# Substitutions in a nanobody against a GIY-YIG nuclease

A phenylalanine on a helix, flanked by arginines and histidines, marks the binding site on the target, a GIY-YIG nuclease family protein from Xanthomonadaceae. The binder is a 121-residue nanobody. All structures and binding effects here are computed predictions, not measurements.

Target sequence: MSTKLSTLRESPITVYVLELQDGCYYVGQSCKFRERIYQHFTNKGSAWTRLHPPVKVICAKTVKTRDWKVAERIENRLTIFLMRHHGWTRVRGGFWSNTCEISTARNLEHHNKHSVIESGKRSSLPTNSGGGV

Starting nanobody: QVQLVESGGGLVQAGDSLRLSCAASGLTFSDAEMGWFRQAPGREREFVASINWLDLTFYGTDSVKGRFAISRDNAKNTMYLQMNSLKPEDTAVYYCAAEDEEGDDDGYSYWGQGTQVTVSS

Co-folded model of the target and the binder:
Amino acid sequence: MSTKLSTLRESPITVYVLELQDGCYYVGQSCKFRERIYQHFTNKGSAWTRLHPPVKVICAKTVKTRDWKVAERIENRLTIFLMRHHGWTRVRGGFWSNTCEISTARNLEHHNKHSVIESGKRSSLPTNSGGGV
Amino acid sequence: QVQLVESGGGLVQAGDSLRLSCAASGLTFSDAEMGWFRQAPGREREFVASINWLDLTFYGTDSVKGRFAISRDNAKNTMYLQMNSLKPEDTAVYYCAAEDEEGDDDGYSYWGQGTQVTVSS
Repeated sequence: MSTKLSTLRESPITVYVLELQDGCYYVGQSCKFRERIYQHFTNKGSAWTRLHPPVKVICAKTVKTRDWKVAERIENRLTIFLMRHHGWTRVRGGFWSNTCEISTARNLEHHNKHSVIESGKRSSLPTNSGGGV
Repeated sequence: QVQLVESGGGLVQAGDSLRLSCAASGLTFSDAEMGWFRQAPGREREFVASINWLDLTFYGTDSVKGRFAISRDNAKNTMYLQMNSLKPEDTAVYYCAAEDEEGDDDGYSYWGQGTQVTVSS
């Protein structure tokens, strides 16, 4: 695998999931994880976590490489996983960080995530309290 | 080539337990999202449970929640479904499935052949 020098970070990258108020979730990445979490919890995070204040960090994983493009792929994959199970309207992260539902749906279509959009037409989550979130 | 093989199905009485296994090869198991689905005759295939590479788990319906438990063992490249307090309504062919680790969203890309679970009243 070829890794471009311009994508390497100087410190380890953490991919993480926040449980938010209103049954919402946020997926992010940071090479300054503790500072970034503090920002989210003090209303200085993303637009999504300001709309839906965070409740807790439900998982975090340090990526085995410092290549932020690898971390981005993991972040996107995790975002899609959560969207599939919680409904895409309640989850933001990675390529789908825009709070606007129309923009998010179009970006999901652009990335060939049609099955995620179809499952979200009805808010019938497989299990809300039994999952590991 | 990815291969998923289910085992552990059988005929049991209502109230019994069964543990299904799904042995996986040809994929990086520790990085996979995997799941269980089931299909009864004349019905659409139904999502039962899933587990991802961070051990986050989800369950399909309230009827299986609290009775079924999904787990995995990376050392054995095997996913499990512990099914307790079985009911006749759980009678189905159970399939394991795995998502492509590259993050494609065409749903689960790999499927096993299925194992029959029959619960008699």

Numbering is sequential along each chain, not by an antibody scheme. Initially, the binder's CDR2 covers that phenylalanine, F81, while acidic residues in CDR1 and CDR3 meet target R77, R84 and the stretch from K113 to V116. Each design modifies the parent sequence, the best so far.

Design 1. Introducing L54R into CDR2 sharply decreases predicted affinity. The leucine rests against target K61 and L78, whereas the arginine variant cannot be placed reliably. A positive charge probably suits neither the lysine nor the nonpolar leucine.

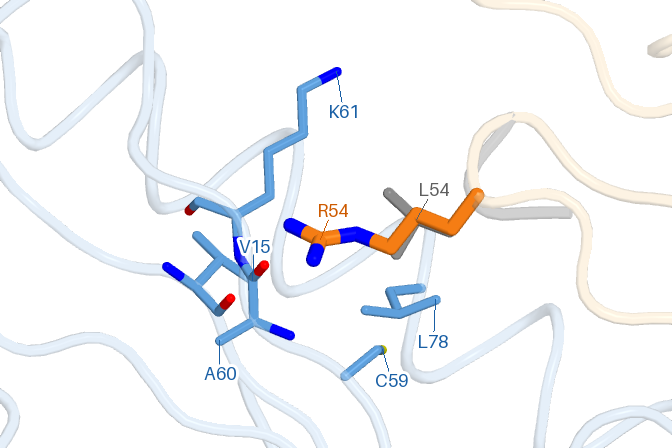
L54R laid onto the parent pose, with the old side chain gray, the new one orange, and target V15, C59, A60, K61 and L78 blue. The close-ups each come from a single predicted structure, whose polar contacts are dashed; some don't hold up in repeat predictions, and the text doesn't count them.

Design 2. The predicted outcome of E101D, in CDR3, is essentially no change in binding. Glutamate lies against target R77 and hydrogen-bonds to it through the backbone; the shorter aspartate hardly reaches it. The binder shifts and its E99 switches salt-bridge partner from target R84 to R77, which may compensate. The parent sequence keeps E101.

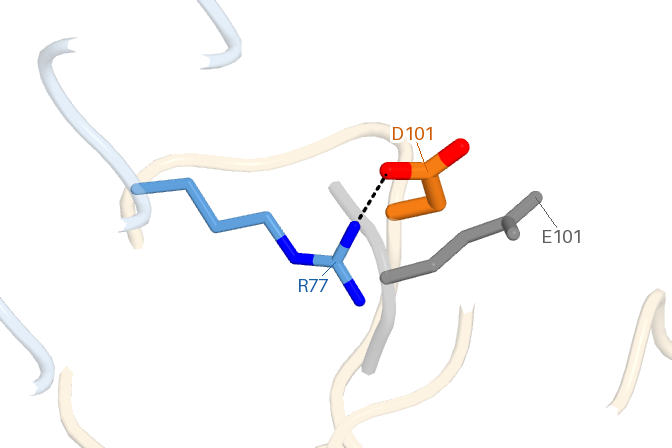
E101D beside target R77.

Design 3. Carrying L56R in CDR2, the binder is predicted to interact far more weakly than the parent sequence. The leucine touches target F81, and with arginine no dependable pose emerges. The aromatic ring seems to prefer a nonpolar neighbor here.

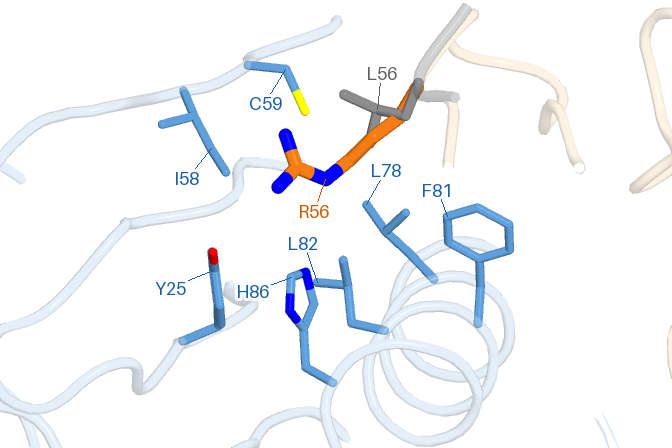
L56R among target C59, L78, F81, L82 and H86.

Design 4. A quick pass on E33Y, T57N and E101Q, one in each CDR: together they seem to hurt modelled binding. In the parent sequence, E33 touches target F81 and forms a salt bridge with R84, E101 meets target R77, and T57 has no lasting contact. The variant's placement is uncertain. Removing two acids from a basic site may be costly, but no substitution can be singled out.

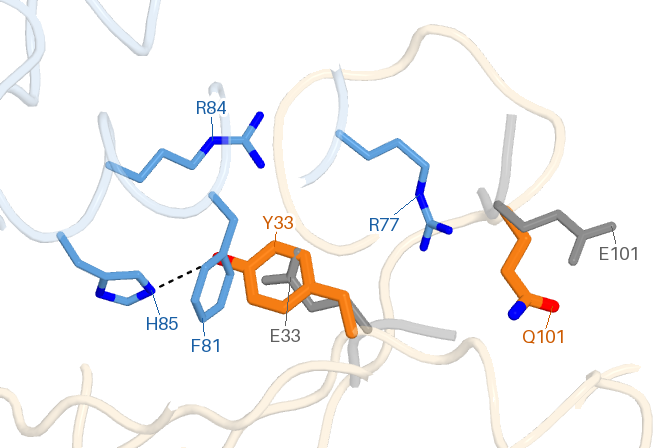
E33Y and E101Q with target R77, F81, R84 and H85.

Design 5. Relative to the parent sequence, N52Y in CDR2 makes the predicted interaction much weaker. Asparagine sits against target F81. Although tyrosine could in principle stack on that ring, the variant finds no convincing pose, suggesting a closely fitted position.

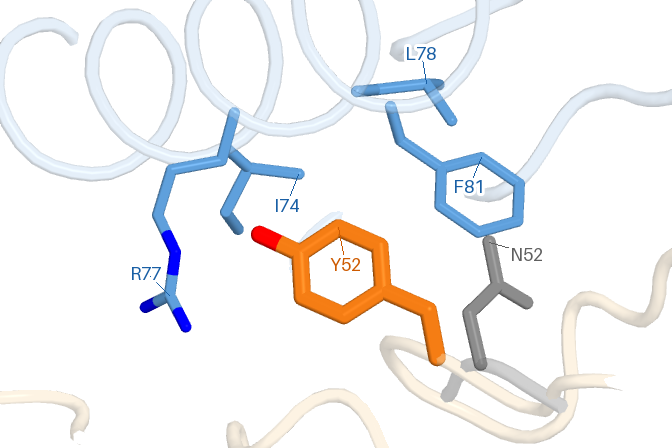
N52Y near target I74, R77, L78 and F81.

Design 6. With N52D, affinity is expected to fall steeply. Aspartate is about the size of asparagine, yet the contact with target F81 again gives way to an uncertain pose. Size alone evidently does not suffice, and burying a charge against the ring is a plausible penalty.

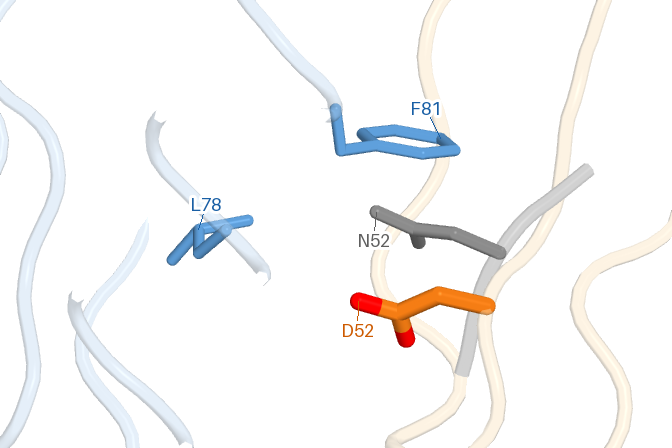
N52D beside target L78 and F81.

Design 7. Introducing E99T into CDR3 leaves predicted affinity about unchanged. The salt bridge to target R84 disappears, threonine finds no steady partner, and binder D105 loses some contacts as the pose moves. That bridge appears dispensable, perhaps because binder E33 also pairs with R84. The substitution is not kept.

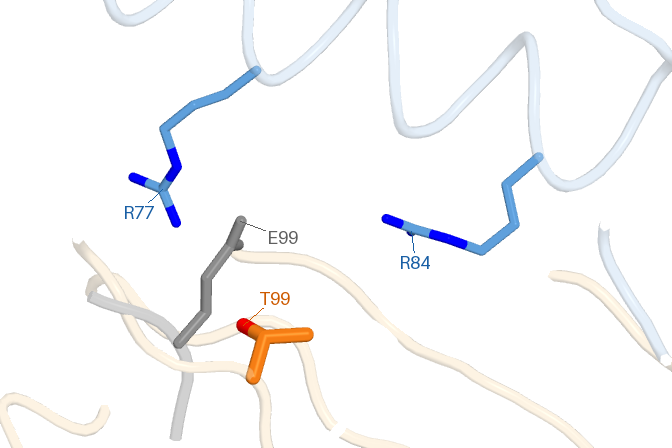
E99T with target R77 and R84.

Design 8. The computed outcome of D105S, in CDR3, is improved engagement of the target. Aspartate touches target K113 and V116 and hydrogen-bonds with S115 and V116; serine makes only a backbone hydrogen bond to K113. However, the binder repositions: its E102 gains a salt bridge to target R73, and its D106 gains contacts with target K113 and the H114 backbone. The benefit may come through these neighbors. D105S enters the parent sequence.

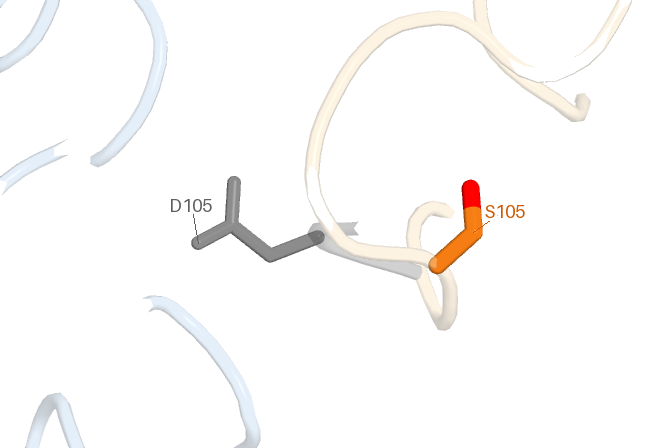
D105S, with the previous binder laid onto the new pose.

Design 9. Carrying W53F, L56I and F58M in CDR2, the binder roughly matches the parent sequence in predicted affinity. The smaller ring at 53 trades target L78 for I74 while retaining R77. Isoleucine keeps the leucine's contacts with target C59 and F81, and methionine holds F81, H85 and H86 but loses L82. The surface stays nonpolar, which may explain the tolerance. The parent sequence stands.

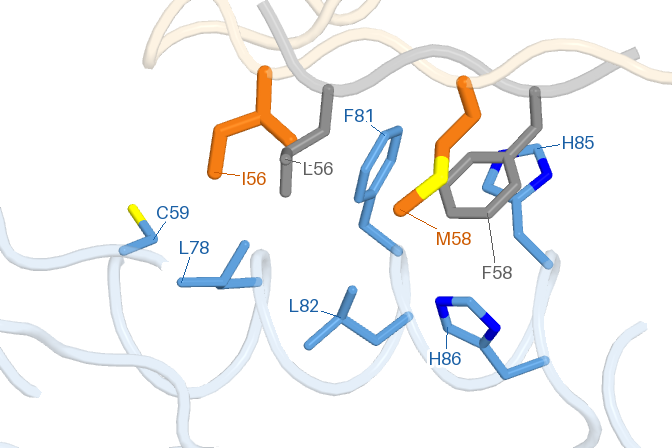
F58M and L56I facing target C59, F81, L82, H85 and H86.

Design 10. A quick pass on S50T and L56K in CDR2 with E99Y in CDR3: the set seems to hurt predicted binding. Threonine replaces a hydrogen bond to target H85 with packing against F81 and H85. Lysine keeps target F81 but loses C59, while tyrosine engages R84. New salt bridges form to target R77, but backbone hydrogen bonds to K113 vanish. The charge at 56 is a suspect, given L56R, though it is not isolated here.

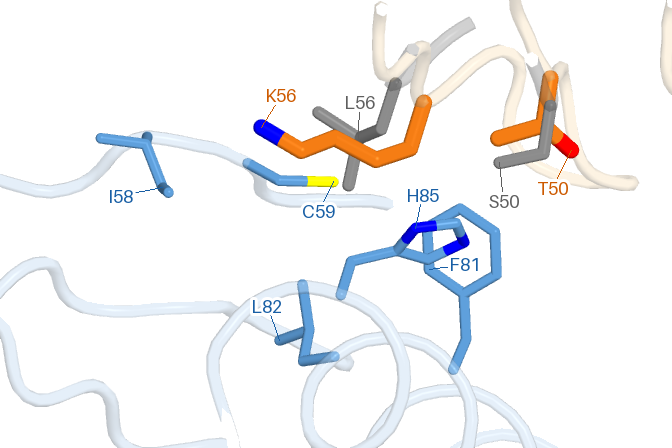
L56K and S50T near target C59, F81, L82 and H85.

Design 11. Relative to the parent sequence, D106E in CDR3 weakens the modelled interaction. Aspartate hydrogen-bonds to the backbone of target H114 and S115 and to the S115 side chain, whereas glutamate only grazes N112 and S115. Binder E102 also loses its bridge to target R73. The charge is unchanged, so the extra methylene probably spoils the geometry.

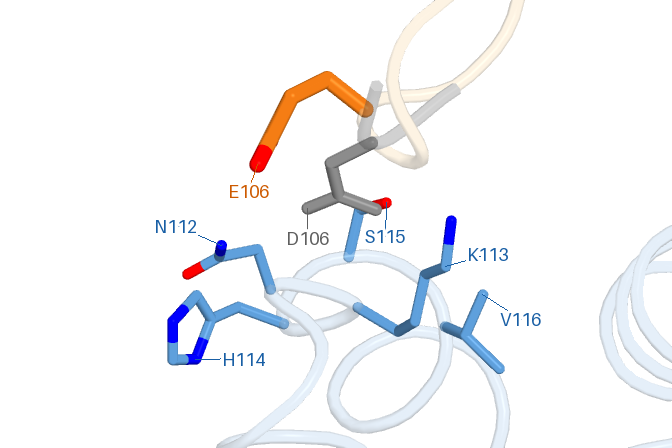
D106E beside target N112 through V116.

Design 12. With W53F and F58M in CDR2 and E99I in CDR3, affinity is expected to rise greatly. Positions 53 and 58 repack as in design 9, and isoleucine lies against target R84, which the glutamate scarcely reaches in the parent sequence. The pose shifts, giving binder D31 and E101 salt bridges to target R77 while backbone hydrogen bonds to K113 are lost. Comparison with design 9 points toward E99I, but the two also differ at 56, so credit stays with the set. All three join the parent sequence.

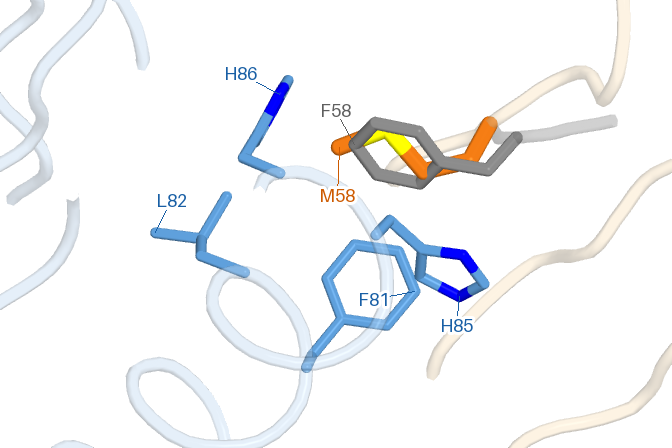
F58M against target F81, L82, H85 and H86.

Design 13. Introducing F53W, L56I and M58P into CDR2 greatly decreases predicted affinity. Tryptophan trades target I74 for L78, position 56 loses target C59, and position 58 loses target H86. Tryptophan and isoleucine are each tolerated in earlier designs, so backbone strain from proline is a plausible but unproven cause.

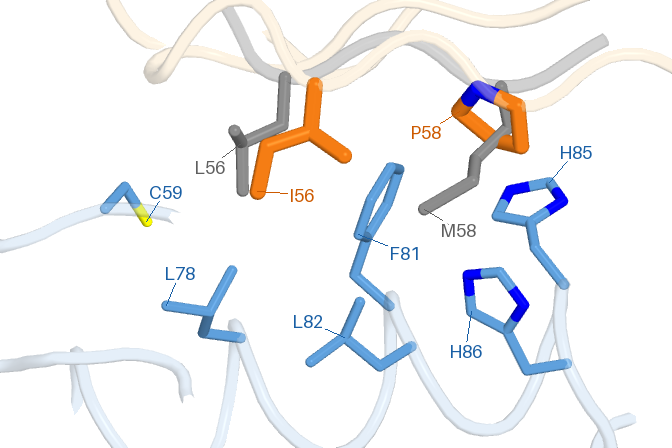
M58P and L56I with target C59, F81, H85 and H86.

Design 14. The predicted outcome of N52V is a large loss of binding. Valine still touches target F81, but the binder moves, and its D31, E33 and I99 lose interactions with target R77, H85 and R84, respectively. Together with N52Y and N52D, this suggests that asparagine's shape and neutral amide help seat the binder.

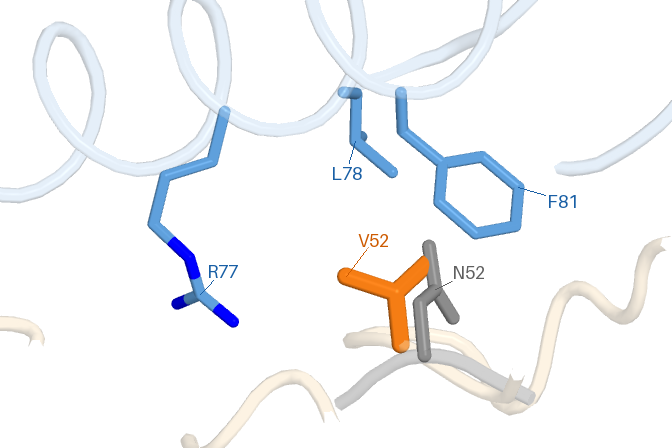
N52V near target R77, L78 and F81.

Design 15. Carrying F53W in CDR2 with I99V and Y108I in CDR3, the binder forms a far weaker modelled interaction than the parent sequence. Tryptophan again exchanges target I74 for L78, and the shorter valine loses R84. Position 108 goes from brushing target R84 and H85 to touching L125 and P126. These new contacts apparently cannot offset losses at the main site, though each substitution's share is unknown.

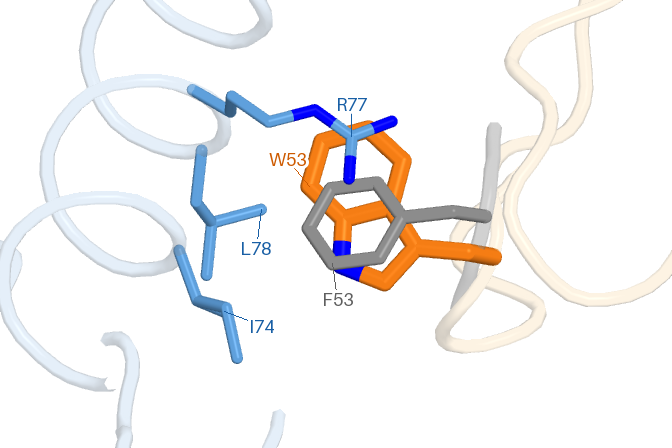
F53W beside target I74, R77 and L78.

Design 16. A quick pass on L56Q: it seems to hurt predicted binding badly. Glutamine still touches target C59 and F81, but in the shifted pose binder D31 loses its salt bridge to target R77, binder F53 loses its packing there, and binder R72 approaches the like charge of target K61. Even an uncharged polar group seems a poor replacement for leucine.

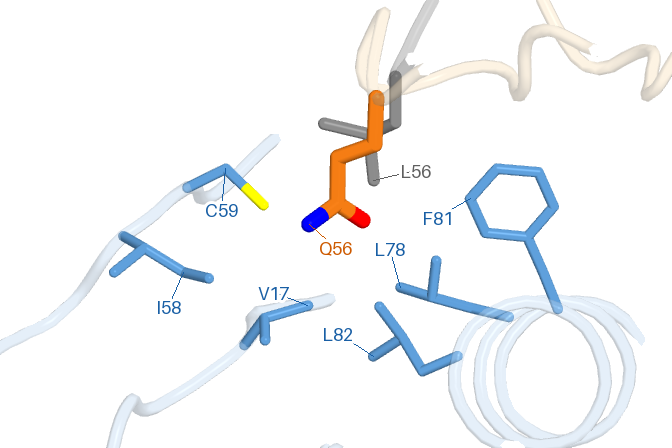
L56Q among target C59, L78, F81 and L82.

The best overall is design 12, carrying W53F, F58M, E99I and D105S. It is predicted to bind far better than the starting nanobody, with moderate confidence in the modelled interface.

Final nanobody: QVQLVESGGGLVQAGDSLRLSCAASGLTFSDAEMGWFRQAPGREREFVASINFLDLTMYGTDSVKGRFAISRDNAKNTMYLQMNSLKPEDTAVYYCAAIDEEGDSDGYSYWGQGTQVTVSS

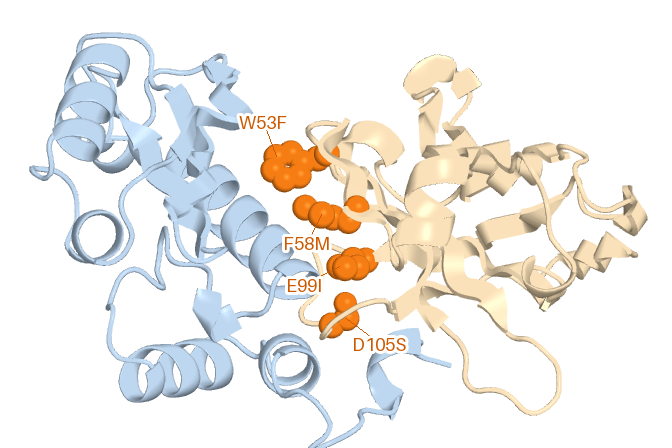
The final complex, with the target pale blue, the binder pale orange, and side chains that differ from the start as orange spheres.

For this target, the predictions favor a largely nonpolar CDR2 over F81 and its surroundings. On the binder, that means leucines at 54 and 56, an aromatic ring at 53, methionine or phenylalanine at 58, and a preserved asparagine at 52.

Around that core, they favor acids: binder D31 and E101 for target R77, binder E33 for target R84 and H85, and the short D106 for target H114 and S115. Serine is preferred to aspartate at binder position 105, and isoleucine at 99 does well alongside F53 and M58.

They disfavor arginine at 54, charged or polar side chains at 56, tyrosine, aspartate or valine at 52, and a longer acid at 106. Proline at 58 and removal of the acids at 33 and 101 also look risky, although that evidence comes only from combined substitutions.